# Fitting a helical minibinder to ribosomal protein bL21

A binder that lies against β-strands has a mixed surface to match: nonpolar side chains sit beside charged ones, and exposed backbone groups give up hydrogen bonds to water when covered. This is the problem posed by a site on bL21, a large ribosomal subunit protein from Gammaproteobacteria, approached here with an 84-residue minibinder. All structures and binding outcomes below are a model's predictions, not measurements.

Target: MYAVFQSGGKQHRVSEGQTVRLEKLDIATGETVEFDQVLMVANGDEIQIGAPVVEGVKVKAEVVAHGRGDKVKIVKFRRRKHSRKQQGHRQWFTDVKITGIA

Starting binder: GDDDDEEEPPDFDELLTELINMFQDAYRELRRISKKGGGEEKRELRQELRRAARQLARSPPEQQRRVVRTFKQTLKRIIRKARA

Here is the predicted structure of the unmutated complex.
Amino acid sequence: MYAVFQSGGKQHRVSEGQTVRLEKLDIATGETVEFDQVLMVANGDEIQIGAPVVEGVKVKAEVVAHGRGDKVKIVKFRRRKHSRKQQGHRQWFTDVKITGIA
Amino acid sequence: GDDDDEEEPPDFDELLTELINMFQDAYRELRRISKKGGGEEKRELRQELRRAARQLARSPPEQQRRVVRTFKQTLKRIIRKARA
């Protein structure tokens, strides 16, 4: 069983017990969050499609971590001209563990 | 081409996400085309996504891209019908 929900302008396909990295949420580590922008729920061949959202279903998760992404800009074969300005833009993220889909 | 096909075969999760992304884009387009109507096309689109998702789950990996491609053509047909 899995669900696809929308958060931060992106869709996330998740199953119970999965950890997913989302755009930053203002929710403390250890607290729960519910996502009601559920676009799809699949349980075997039973598939619910939202138009735009599936009513009566939420994705529940627990916040497990917050952080900023390290610089992920890969600068290979670049001239060594102070590529420090390519240190990358750190993005805030929140990791959540899916605790239920219902 | 100069980009080798180093990409590993997309797995089910990636292809499903692609289906839903295409659905969302098409659904948004239907709203743009006909703000007052398009209910039949929106319902058809939802049914086609449901069918595609089932097909994806039943298909062996080598046929899963075909499921996504077929769905894309179906979306184009539905949008074209809504524009007529």
């Amino acid at each position: 069983m899995y669900a696809v929900f929308q958060s931060g302008g992106k869709q996330h396909r998740v199953s119970e017990g999965q950890t997913v990295r989302l755009e930053k949420l203002d929710i403390a580590t250890g607290e729960t969050v519910e996502f009601d922008q559920v676009l799809m729920v699949a349980n075997g061949d039973e598939i619910q499609i939202g138009a735009p959202v599936v009513e009566g279903v939420k994705v529940k998760a627990e916040v497990v971590a917050h952080g900023r992404g390290d610089k992920v800009k890969i600068v290979k074969f670049r001239r060594r001209k102070h590529s420090r300005k390519q240190q990358g833009h750190r993005q805030w993220f929140t990791d959540v563990k899916i605790t239920g889909i219902a | 081409g100069d980009d080798d096909d180093e990409e590993e075969p997309p797995d089910f999760d990636e292809l499903l996400t692609e289906l839903i992304n295409m659905f969302q884009d098409a659904y948004r387009e239907l709203r743009r085309i006909s703000k007052k109507g398009g209910g039949e096309e929106k319902r058809e689109l939802r049914q086609e996504l449901r069918r595609a998702a089932r097909q994806l789950a039943r298909s062996p990996p080598e046929q899963q891209r075909r499921v996504v491609r077929t769905f894309k053509q179906t979306l184009k047909r539905i949008i074209r019908k809504a524009r007529a």

At the start, binder helix 1 runs from target R13 across V4, L39 and M40 to A51. Helix 2 follows target D45, I47 and I49. Each mutant is made from, and compared with, the best binder so far, called the working design.

## 1. F12→L + L49→K

F12→L + L49→K ranks far worse than the start and is dropped. Binder F12 originally lies against target R13, and L49 against target I49, but the mutant cannot be placed reliably. A charge facing isoleucine is a plausible cause, though the lost ring may also matter.

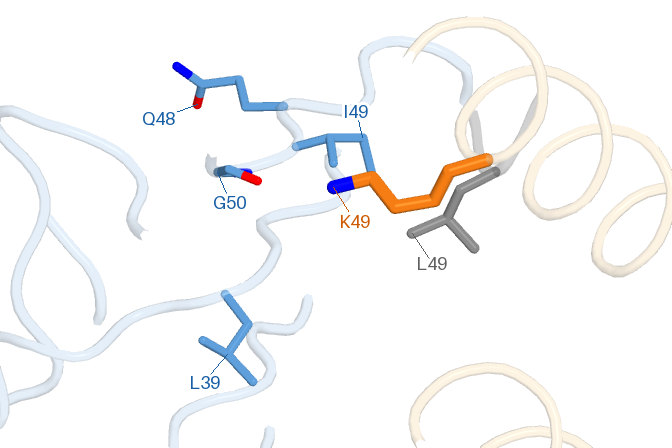
L49→K laid onto the earlier pose, with the old side chain gray, the new one orange, and target L39, Q48, I49 and G50 blue. Here and below, any dashes link polar atoms that lie close in one sampled model; the discussion ignores those that don't recur across predictions.

## 2. P10→R + T17→A

Predicted binding improves with P10→R + T17→A, which becomes the working design. Loop position 10 makes no lasting contact either way. In helix 1, A17 now grazes target Q11, and binder I20 also gains contact with it. The smaller side chain may let the helix settle closer, but neither mutation is tested alone.

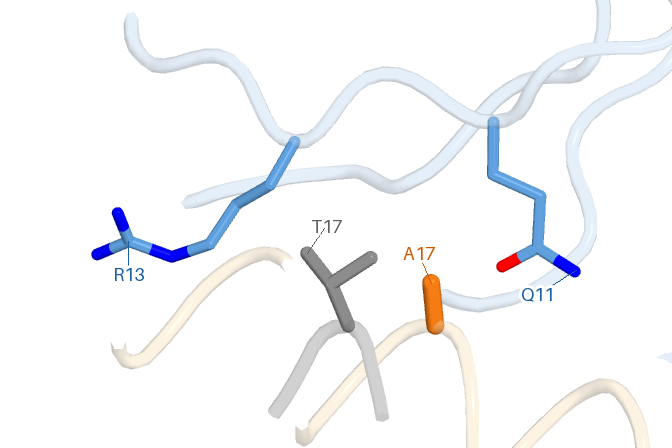
T17→A near target Q11 and R13.

## 3. A17→K + R50→F + R58→H

A17→K + R50→F + R58→H scores far below the working design and is discarded. Beforehand, binder A17 brushes target Q11, R50 hydrogen-bonds to the backbone of target I47, and R58 forms a salt bridge with target D45. Afterwards, no dependable pose emerges. Lost polar links on helix 2 or crowding at position 17 could be responsible.

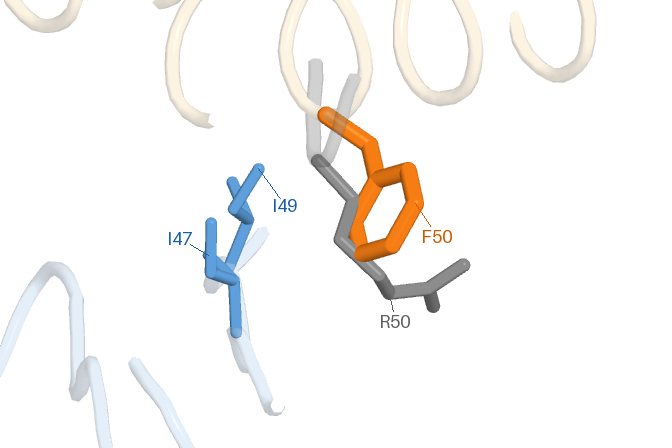
R50→F beside target I47 and I49.

## 4. Y27→F

Y27→F leaves predicted binding about unchanged, so Y27 stays. Either ring rests on target A51 from helix 1, suggesting that the hydroxyl adds little.

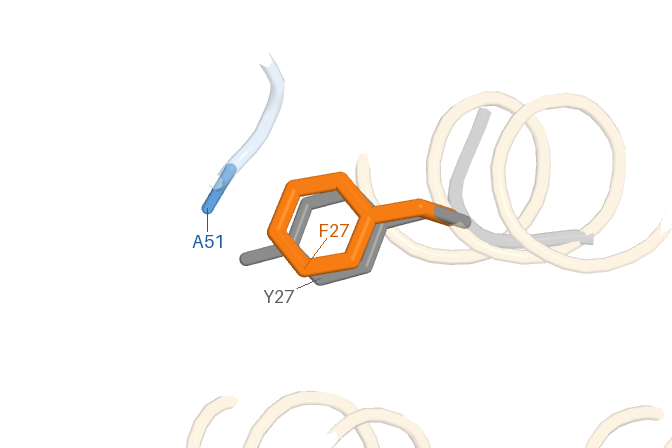
Y27→F next to target A51.

## 5. F12→A + R31→W + R54→F

Computed binding goes down sharply for F12→A + R31→W + R54→F, and the mutant is set aside. Its placement is uncertain. It lacks both the ring that meets target R13 and the R54 side chain that hydrogen-bonds to the backbone of target D45, while binder R31 has no regular contact to lose. Both mutants lacking F12 fare badly, but neither isolates it.

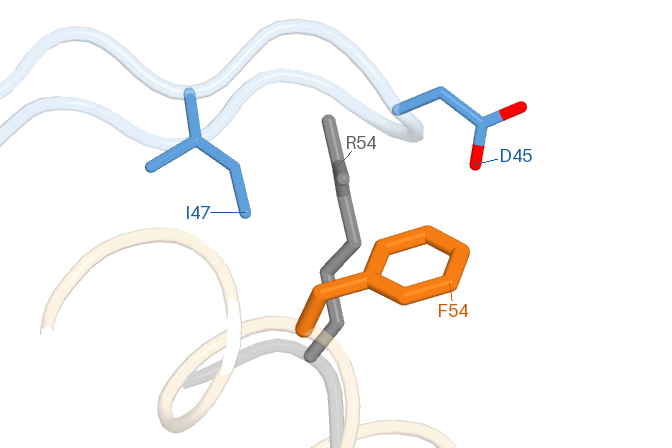
R54→F with target D45 and I47.

## 6. D13→E + I20→Y + N21→F

D13→E + I20→Y + N21→F, all in helix 1, ranks worse and is not kept. E13 preserves the salt bridge to target R13, but F21 loses the hydrogen bond to target Q11. Y20 gives up target V4, Q11 and M40, instead hydrogen-bonding to the backbone of target L39 and G50. The pose shifts, taking binder F23 off target I49 and binder Y27 off target A51. Tyrosine may fit poorly in the space isoleucine fills.

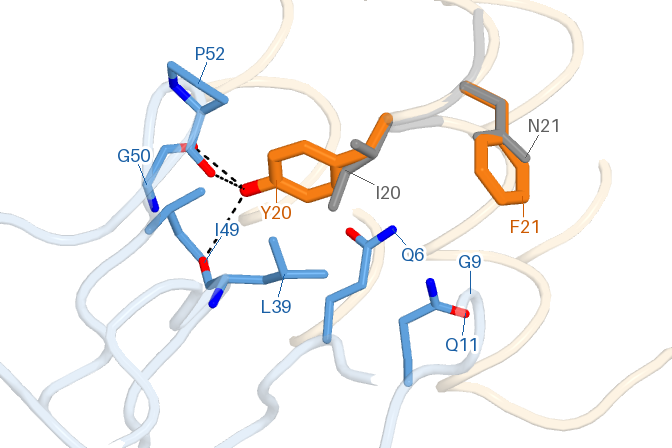
I20→Y + N21→F near target Q11, L39, G50 and P52, with the old binder laid onto the new pose.

## 7. L30→I

L30→I scores about level with the working design, which keeps L30. Neither isomer steadily engages the target from this helix 1 position.

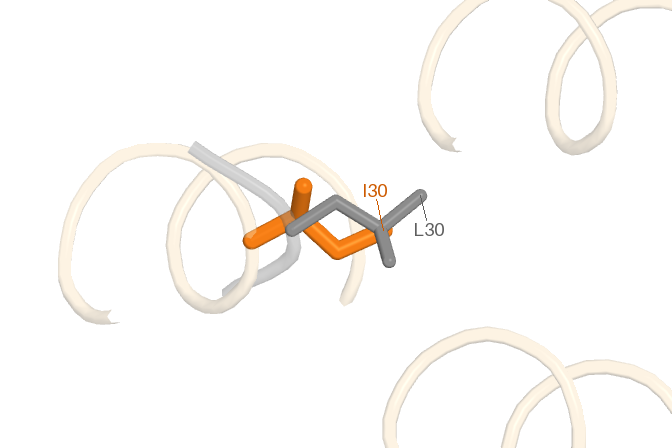
L30→I, with no target residue near enough to draw.

## 8. I20→M

With I20→M, predicted binding is reduced, and I20 is retained. Isoleucine touches target V4, Q11, L39 and M40, whereas methionine keeps only L39. Gains elsewhere, including a hydrogen bond from binder Q24 to target Q11, do not compensate. Both residues are nonpolar, so the compact, branched shape of isoleucine probably matters.

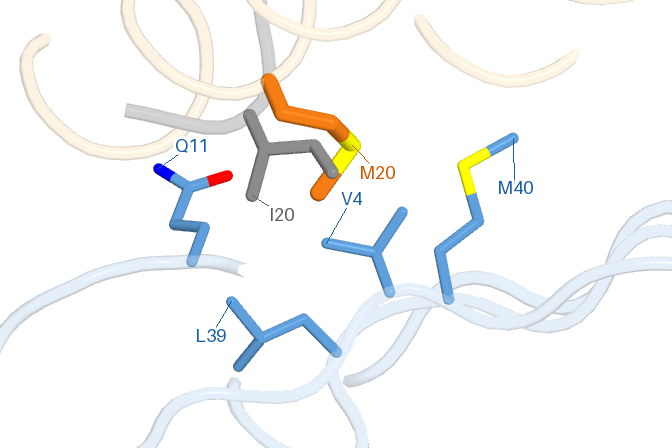
I20→M among target V4, Q11, L39 and M40.

## 9. L49→F

L49→F ranks far better and is carried forward. Leucine reaches only target I49 from helix 2, while phenylalanine spans target M40, I47 and I49. Binder Q24 also comes to rest against target P52. The broad ring likely buries more of this nonpolar patch, a reading consistent with the poor showing of the lysine-bearing mutant 1.

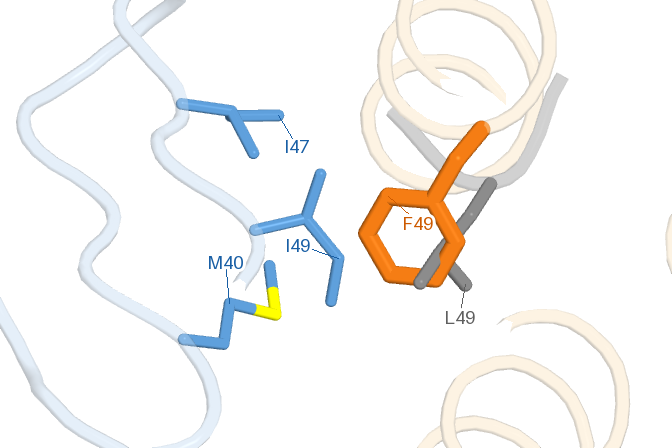
L49→F facing target M40, I47 and I49.

## 10. R50→Q + Q63→D + I78→V

Computed binding holds roughly steady with R50→Q + Q63→D + I78→V, and none is adopted. Like arginine, Q50 leans on target I47, and it adds a hydrogen bond to that residue's backbone. Meanwhile, binder I20 loses touch with target Q11. Positions 63 and 78, in helix 3, stay out of the interface.

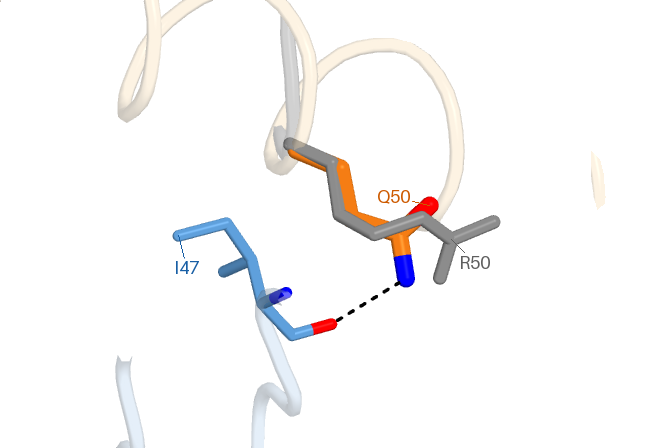
R50→Q beside target I47.

## 11. L16→I + F49→M + R54→K

L16→I + F49→M + R54→K greatly reduces predicted binding, so the working design stands. I16 keeps target M40 but loses target Y2, which binder F12 picks up. M49 holds only target I49. K54 touches target D45 and I47 without arginine's backbone hydrogen bond. The shrunken coverage at position 49 mirrors mutant 9 in reverse and probably contributes, though the other losses may too.

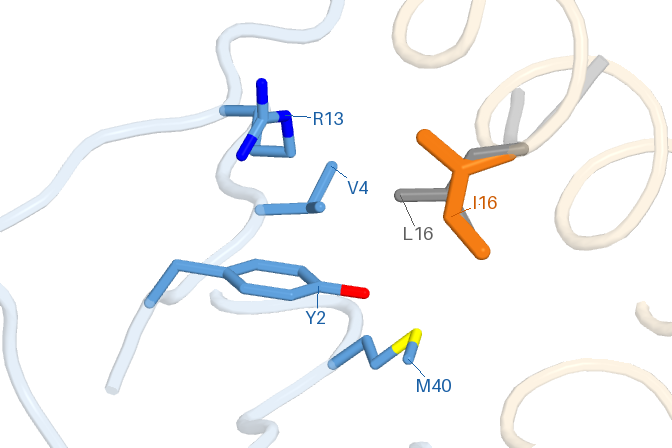
L16→I near target Y2, V4, R13 and M40.

## 12. I20→S + F23→A + Q24→T

I20→S + F23→A + Q24→T ranks far worse and is rejected. In the working design, I20 covers the cluster around target L39, F23 meets target I49 and A51, and Q24 hydrogen-bonds to the backbone of target G50 and P52. With all three shortened, the model finds no convincing arrangement, presumably because helix 1 loses much of its binding face.

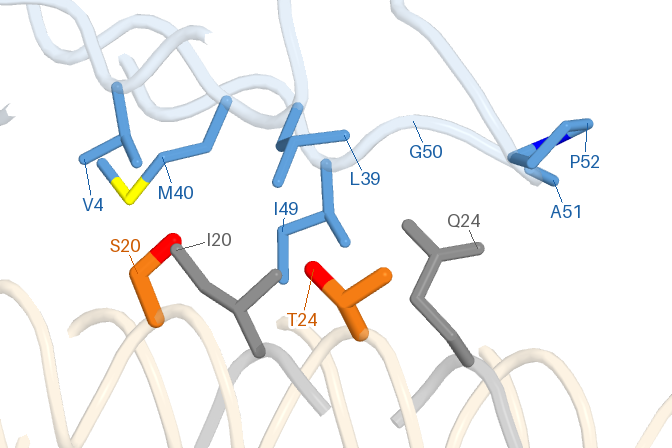
I20→S + Q24→T with target V4, L39, M40 and I49 through P52.

## 13. F23→L + R58→A

F23→L + R58→A scores below the working design and goes no further. L23 retains target I49 but not A51, and A58 cannot pair with target D45. Binder F49 also slips off target I47, although binder Y27 gains a hydrogen bond to the backbone of target G50. Thinner packing, the missing salt bridge or both could explain the decline.

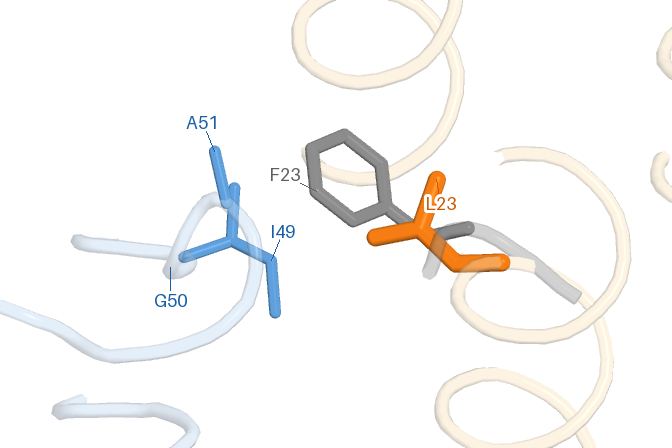
F23→L by target I49, G50 and A51.

## 14. G39→R + A53→V + A57→Q

Computed binding goes up with G39→R + A53→V + A57→Q, and all three helix 2 mutations join the working design. Where A53 only skims target M40 and I47, V53 sits against them. Q57 replaces an unengaged alanine and hydrogen-bonds to target Y2 and the backbone of target G44. Position 39 has no consistent partner before or after. Fuller packing and new polar links are plausible contributors, but their shares are unresolved.

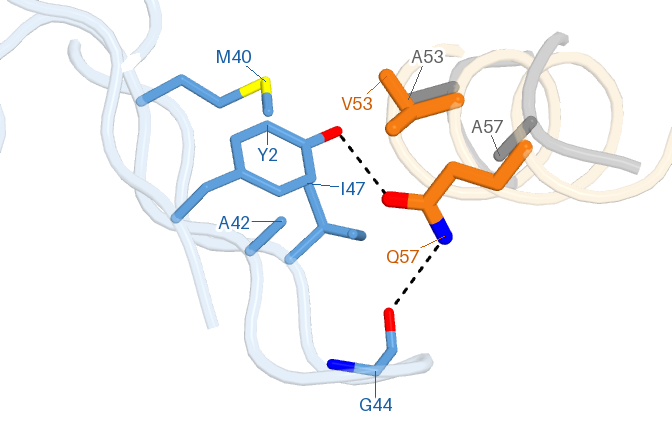
A53→V + A57→Q with target Y2, M40, A42, G44 and I47.

## 15. E14→R + R50→Q

E14→R + R50→Q ranks about the same and is not taken up. The charge reversal in helix 1 falls outside the interface. Q50 again hydrogen-bonds to the backbone of target I47, with no evident advantage over arginine.

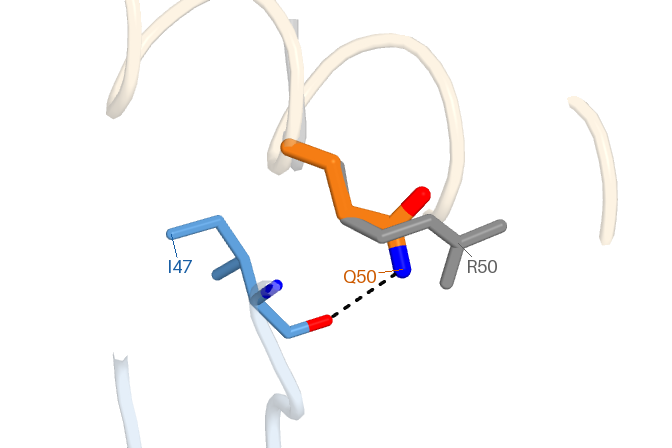
R50→Q alongside target I47.

## 16. Q24→H

Predicted binding is essentially unchanged by Q24→H, so Q24 remains. Both side chains lie against target P52 and hydrogen-bond to its backbone. Histidine also reaches target L39 and the G50 backbone. The contacts do not explain why this brings no gain.

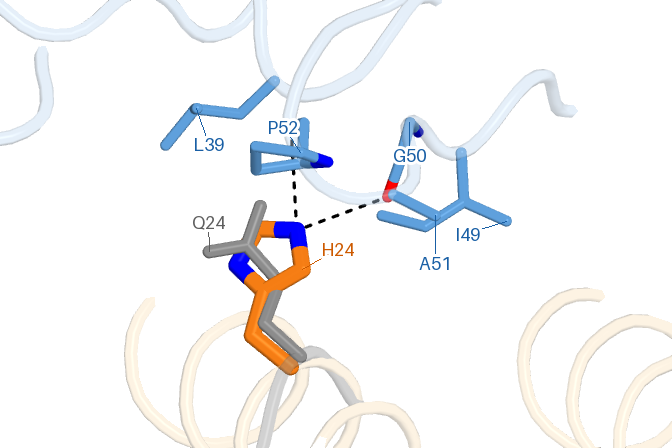
Q24→H near target L39, G50 and P52.

## The final design and what the target favors

The best design is mutant 14, which ranks far better than the start and has a confidently predicted interface. It carries P10→R + T17→A + G39→R + L49→F + A53→V + A57→Q.

Final binder: GDDDDEEEPRDFDELLAELINMFQDAYRELRRISKKGGREEKRELRQEFRRAVRQLQRSPPEQQRRVVRTFKQTLKRIIRKARA

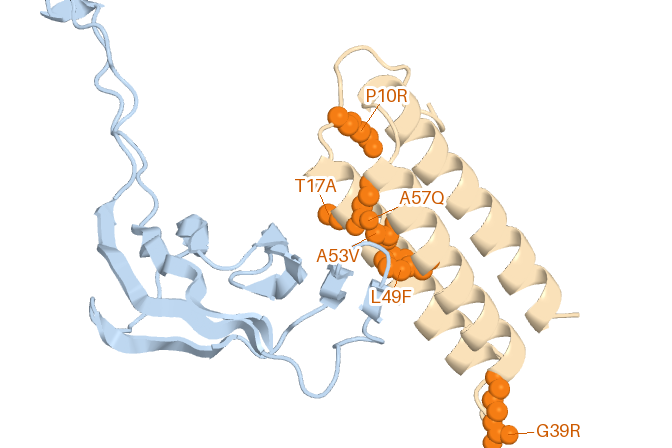
The final complex, with the target pale blue, the binder pale orange and side chains that differ from the start as orange spheres.

The predictions favor a closely fitted nonpolar center. Single mutations give the clearest evidence: an aromatic ring at binder position 49 over target M40, I47 and I49, and branched isoleucine at position 20 against target V4, L39 and M40. Combined mutants suggest, less firmly, keeping binder F12, L16, F23 and V53 around them.

At the rim, the favored design pairs binder D13 with target R13 and binder R58 with target D45. Binder N21, R54 and Q57 supply hydrogen bonds, though none of these is tested alone. There is latitude for glutamine or histidine at binder position 24, tyrosine or phenylalanine at 27, and arginine or glutamine at 50.

The predictions argue against methionine at binder position 20. Combined mutants also caution against tyrosine or serine there, lysine or methionine at 49, and stripping the helix 2 arginines that reach target D45. An extra hydrogen bond appears to be a poor trade for lost central packing.